Biochemist: The target is ClpS, the ATP-dependent Clp protease adapter protein from Alphaproteobacteria, and the binder is a 65-residue minibinder.

Target sequence: MSDIFSAADKPSTIERPKDETRPKLARPRLHKVILLNDDYTPREFVVMLLKAEFGMNEPQALGVMLTAHRRGACVVAVFPRDVAETKSARASDAARAKGYPLMFTTEPEE

Starting design: MDREILLRAFAKLFEGLGDDEGGMLELMIDFLREMLEEARRSGSPMAERIEALYRRLEERYREFA

Computed backbone of the complex, before any changes:
Amino acid sequence: MSDIFSAADKPSTIERPKDETRPKLARPRLHKVILLNDDYTPREFVVMLLKAEFGMNEPQALGVMLTAHRRGACVVAVFPRDVAETKSARASDAARAKGYPLMFTTEPEE
Amino acid sequence: MDREILLRAFAKLFEGLGDDEGGMLELMIDFLREMLEEARRSGSPMAERIEALYRRLEERYREFA
Repeated sequence: MSDIFSAADKPSTIERPKDETRPKLARPRLHKVILLNDDYTPREFVVMLLKAEFGMNEPQALGVMLTAHRRGACVVAVFPRDVAETKSARASDAARAKGYPLMFTTEPEE
Repeated sequence: MDREILLRAFAKLFEGLGDDEGGMLELMIDFLREMLEEARRSGSPMAERIEALYRRLEERYREFA
């Protein structure tokens, strides 16, 4: 991989651009939305929040909550970066509005 | 605290579990045990309903052993 990027060794002309200007919709990077466990937010609120903000049904929301409870965290959904960040922030803010410390984060999906 | 929502969600999750989901079943049992202990300690009228569901899950779990 490192051997292929010596551009100075190639006497090439730029007859045709090999790299287009950044297409706006080419390949959005996907990001995970992650629920972090906390022991202070009421469990019923967590289930209802997952339904409201991520469209889960009750068994899905419960499964996510149980996984986060045991393992510290659980992936909730995967979206393009901007959507993942917006939904994560919105869900965290909804908890804050009720005075709960529940938090969602994001990270790149590999 | 609306325990009815949680118990309904547990029942639905249990009904949808496949035979290869023993790990999720274990999580459910552990969590219900915690809820049952809390309900008994607080004298909650929900304790019997929590125990009944817990027993159903335990029975199912023994089938995976």

How does the starting design sit?

Structural biologist: All structures and binding effects here are computational predictions, with no experimental measurements behind them. Two binder helices lie against a helical face of the target. On the first, I5, L6, A9, F10 and L13 provide packing, while R8 and K12 form salt bridges with target E58. On the second, M24, L27 and F31 cover the area around target L66, and binder E34 and E38 pair with target R43. Each mutation is made on the best design so far, the incumbent, and judged against it.

Biochemist: Is I5->F a predicted gain, a loss, or neutral for binding?

Structural biologist: Neutral, so the incumbent stays. Binder I5 rests on target M48, and the larger phenylalanine also reaches E44 and V47. However, binder A9 loses its packing against target E58, as does binder K12 against target P59, which may cancel the benefit.

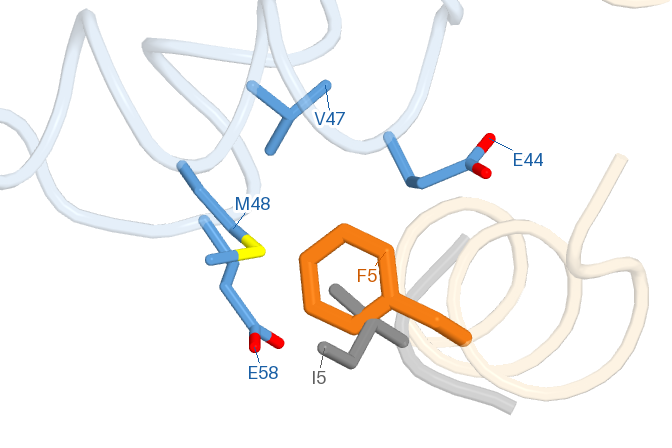
Binder I5->F beside target E44, V47, M48 and E58, with the old side chain gray, the new one orange and target residues blue. Dashes in these pictures mark polar contacts in a single prediction; the text follows the consensus of the predictions, so the two can differ.

Biochemist: How does R8->N compare with the incumbent in predicted affinity?

Structural biologist: It falls short. Binder R8 lies against target E58 and pairs with its charge, whereas asparagine makes no lasting contact, probably because it is short and uncharged. Binder I5 also loses touch with target M48.

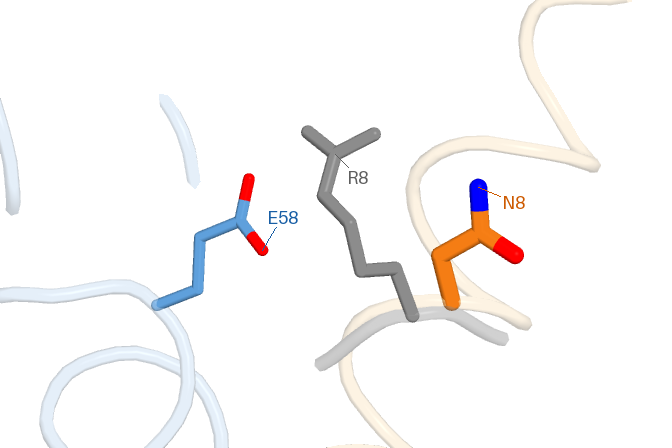
Binder R8->N beside target E58.

Biochemist: Is the computed effect of L6->H on affinity enhancing, neutral or detrimental?

Structural biologist: Strongly detrimental. Binder L6 nestles against target R43 and E44, whose side chains have carbon stems beneath their charged tips. A polar ring may fit there poorly, but the histidine design cannot be placed reliably, so its contacts are unknown.

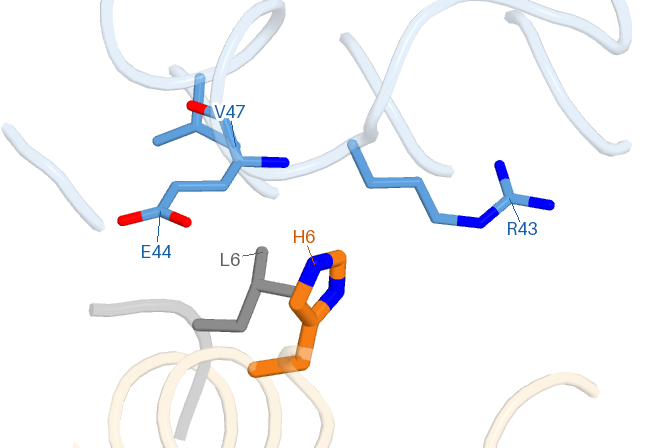
Binder L6->H beside target R43, E44 and V47.

Biochemist: Is the L13->I design predicted to be a stronger binder?

Structural biologist: No, a far weaker one, with no dependable placement. Binder L13 sits against target P59 and L62. Isoleucine is just as large and similarly nonpolar but branches nearer the backbone, which suggests that shape matters here.

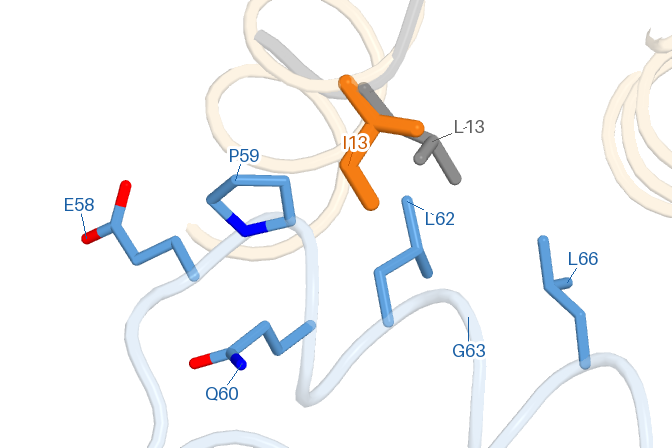
Binder L13->I laid onto the earlier design's pose, near target P59, L62 and their neighbours.

Biochemist: Would you label L6->I a gain, a loss or neutral?

Structural biologist: A large predicted loss. Leucine's packing against target R43 and E44 gives way to an uncertain binding arrangement. Isoleucine keeps the nonpolar character that histidine gives up, so the shared problem may be losing leucine's shape.

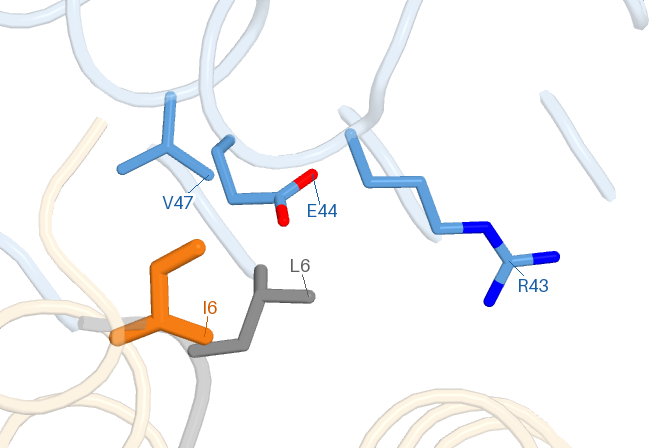
Binder L6->I beside target R43, E44 and V47.

Biochemist: Where does L6->R stand against the incumbent?

Structural biologist: Far below it in predicted affinity, and its position on the target is unresolved. Arginine would bring positive charge to where leucine touches both target R43 and E44. With histidine and isoleucine also faring badly, I infer a need for leucine's particular fit, which a nearby acidic partner cannot replace.

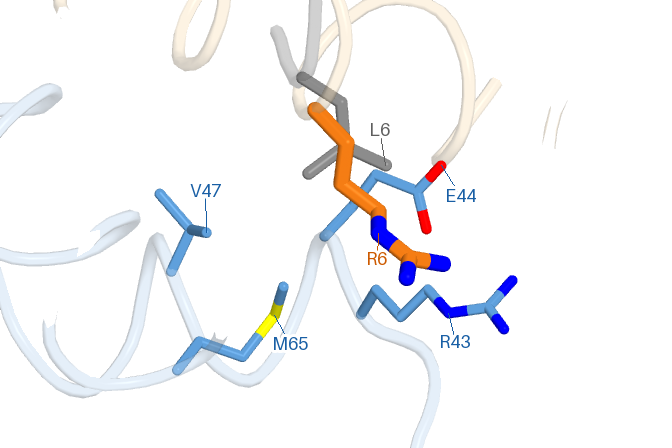
Binder L6->R laid onto the earlier design's pose, near target R43, E44, V47 and M65.

Biochemist: How would you classify the effect of E34->R on affinity?

Structural biologist: As severely detrimental in the prediction. Binder E34, on the second helix, forms a salt bridge with target R43. Reversing the charge plausibly turns attraction into repulsion, although there is no trustworthy structure to show it.

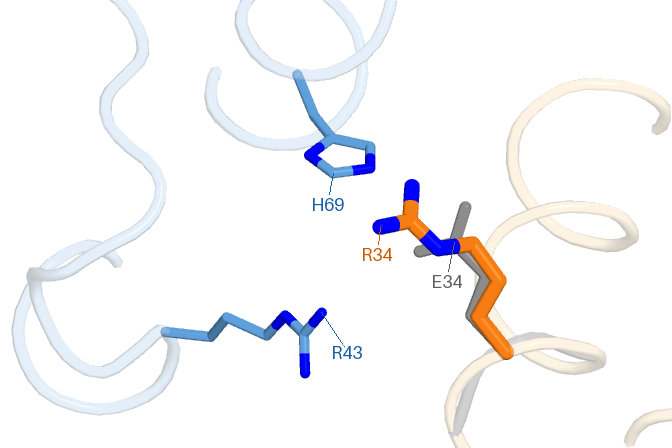
Binder E34->R laid onto the earlier design's pose, near target R43 and H69.

Biochemist: Does M24->V make a stronger binder?

Structural biologist: No, it is expected to be much weaker. Binder M24 lies over target G63, where the lack of a side chain leaves room for a long, flexible neighbour. Valine may be too short, and it is less comfortable in a helix. The design docks too uncertainly to separate those explanations.

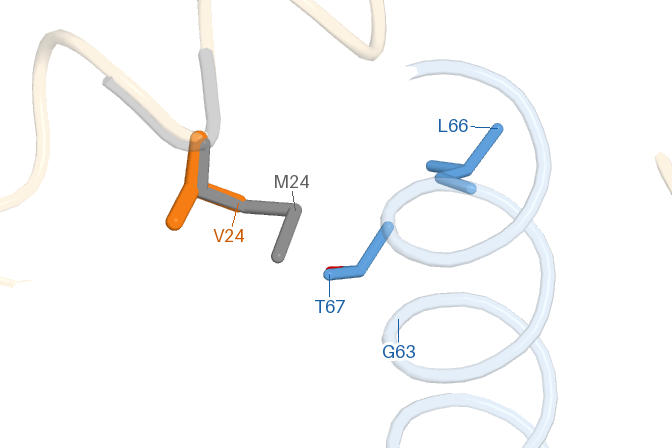
Binder M24->V laid onto the earlier design's pose, near target G63, L66 and T67.

Biochemist: Gain, loss or neutral for R3->Y?

Structural biologist: A predicted gain, and this design becomes the incumbent. Binder R3, early in the first helix, holds a positive charge close to that of target R43. Tyrosine only grazes that residue, so the benefit probably comes more from relieving repulsion than from new packing.

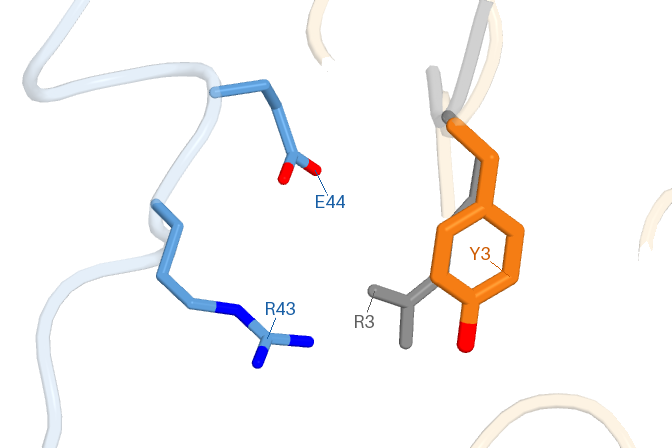
Binder R3->Y beside target R43 and E44.

Biochemist: How does K12->V compare with the incumbent, which now carries Y3?

Structural biologist: It falls far short in modelled affinity. Binder K12 both leans on target P59 and forms a salt bridge with target E58. Valine keeps the proline contact but cannot pair with the glutamate, which points to the charge as lysine's important contribution.

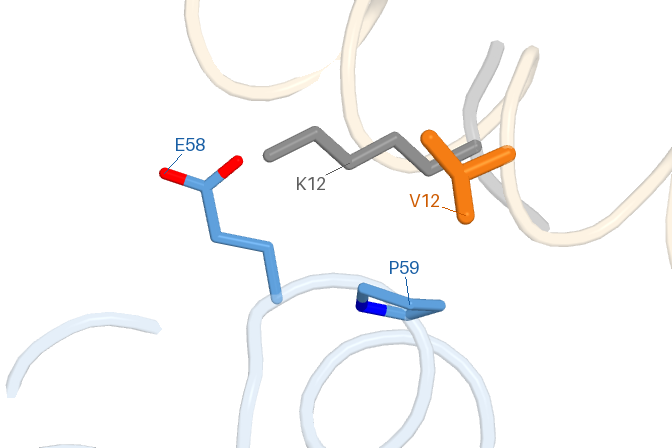
Binder K12->V beside target E58 and P59.

Biochemist: Is F10->L enhancing, neutral or detrimental?

Structural biologist: Neutral for predicted affinity, so it is not kept. Binder F10 spans target L62 and L66, while leucine reaches only L62. Binder F31 also loses its contact with target H69, and binder E38 its salt bridge with target R43, though binder D2 now touches target E44. The contacts do not readily explain why the design holds level.

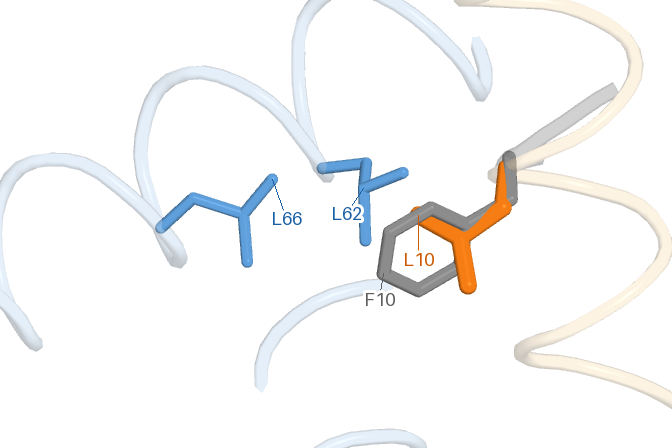
Binder F10->L beside target L62 and L66.

Biochemist: Is the E38->W design a stronger binder?

Structural biologist: No, it is predicted to be far weaker, with no convincing docked arrangement. Tryptophan removes the charge that pairs with target R43 and adds a bulky ring. Since F10->L loses the same bridge without an evident cost, the bridge alone may not account for this.

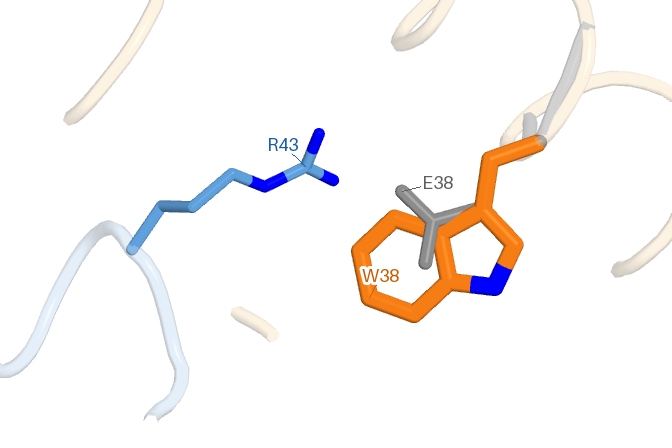
Binder E38->W laid onto the earlier design's pose, near target R43.

Biochemist: Which label does A9->G get for binding?

Structural biologist: A large computed loss. Binder A9 tucks against target E58 and L62, which glycine hardly reaches. Binder R8 also loses its salt bridge with target E58, and binder K12 and L13 lose their packing against target P59 and L62, respectively. Removing the methyl group may both leave a gap and loosen the first helix.

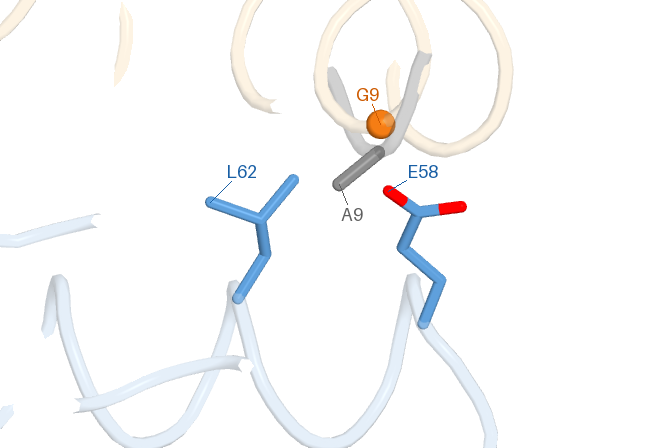
Binder A9->G beside target E58 and L62.

Biochemist: How does E38->R fare against the incumbent?

Structural biologist: It trails badly in predicted affinity and cannot be positioned with confidence. A salt-bridge partner for target R43 becomes a like charge. Taken with the tryptophan result, this suggests that a modestly sized acidic side chain suits this part of the second helix.

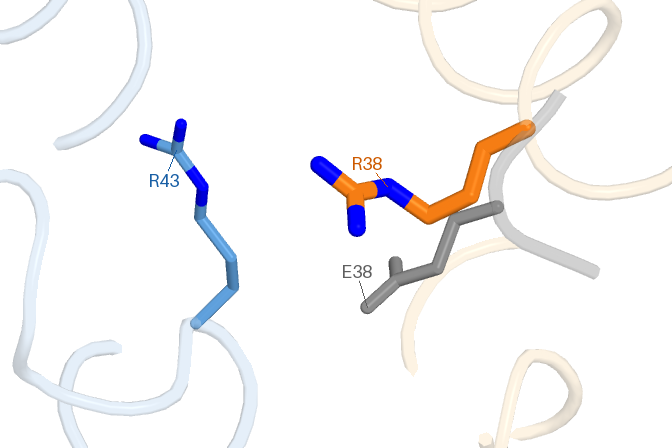
Binder E38->R beside target R43.

Biochemist: How do you classify G16->Q?

Structural biologist: It enhances predicted affinity, and joins Y3 in the incumbent. Binder G16 has no consistent contact with the target, whereas glutamine reaches target P59. Binder D2 also gains packing and a backbone hydrogen bond with target E44. Glutamine favors helices more than glycine does, so it may steady the first helix as well as extend the interface.

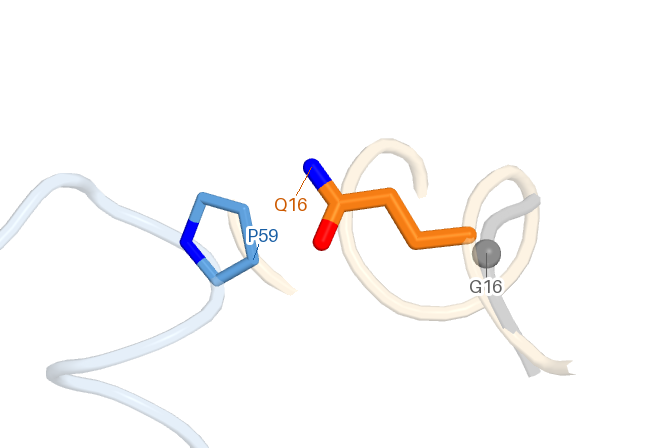
Binder G16->Q beside target P59.

Biochemist: With binder Y3 and Q16 in place, does I5->F give a stronger binder?

Structural biologist: Yes, stronger by prediction, and it is kept. Here binder I5 touches target E44 and M48, and phenylalanine adds V47. Binder K12 again loses its contact with target P59, but binder E34 gains packing against target H69. The same mutation is neutral in the starting design, so its value seems to depend on the surrounding sequence, though neither Y3 nor Q16 can be singled out.

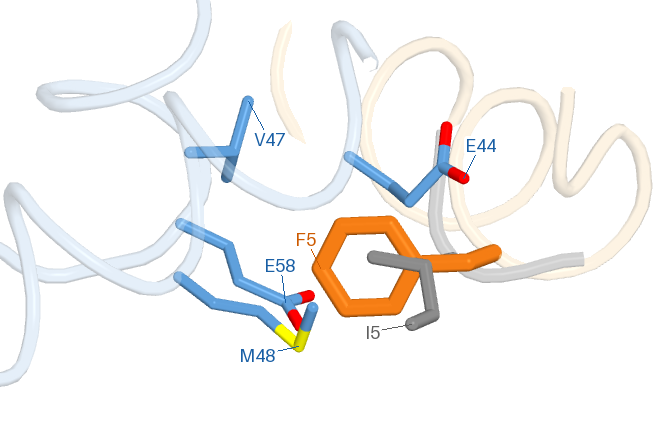
Binder I5->F beside target E44, V47, M48 and E58.

Biochemist: Which design ranks best overall?

Structural biologist: R3->Y/I5->F/G16->Q, which is predicted to bind far better than the starting design and has a confidently modelled interface.

Its sequence: MDYEFLLRAFAKLFEQLGDDEGGMLELMIDFLREMLEEARRSGSPMAERIEALYRRLEERYREFA

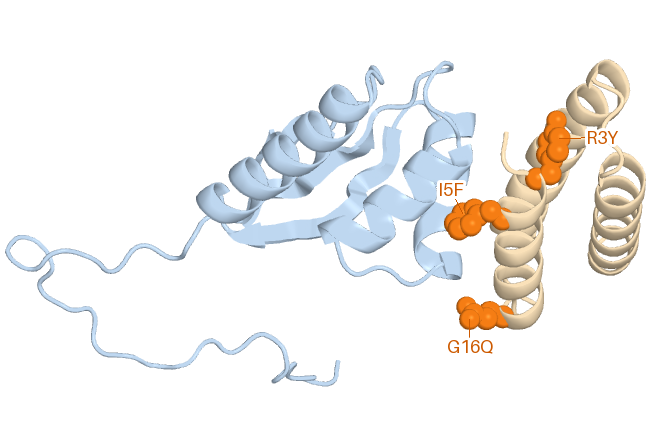
The whole final complex, with the target pale blue, the binder pale orange and the side chains of R3->Y/I5->F/G16->Q as orange spheres.

Biochemist: What does this target want from a binder?

Structural biologist: The predictions favor closely fitted nonpolar side chains flanked by complementary charges. On the binder, that means leucine at 6 against target R43 and E44, alanine at 9 against target L62, leucine at 13 against target P59 and L62, and methionine at 24 over target G63. Binder position 10 accepts phenylalanine or leucine. Binder L27, M28 and F31 cover target L66, although no mutation tests them.

For charge, they favor binder R8 and K12 facing target E58, an uncharged tyrosine at binder position 3, and glutamates at 34 and 38. Those glutamates pair with target R43 at the start. In the best design neither bridge appears and E34 hydrogen-bonds to target H69, so their role may be broader than one fixed pairing. Glutamine at binder position 16 adds packing against target P59, and in that improved background phenylalanine at 5 covers target E44, V47 and M48.

The predictions argue against placing positive charge near target R43, removing the partners of target E58, putting tryptophan at binder position 38 or glycine at 9, and swapping binder L6, L13 or M24 for side chains that branch next to the backbone.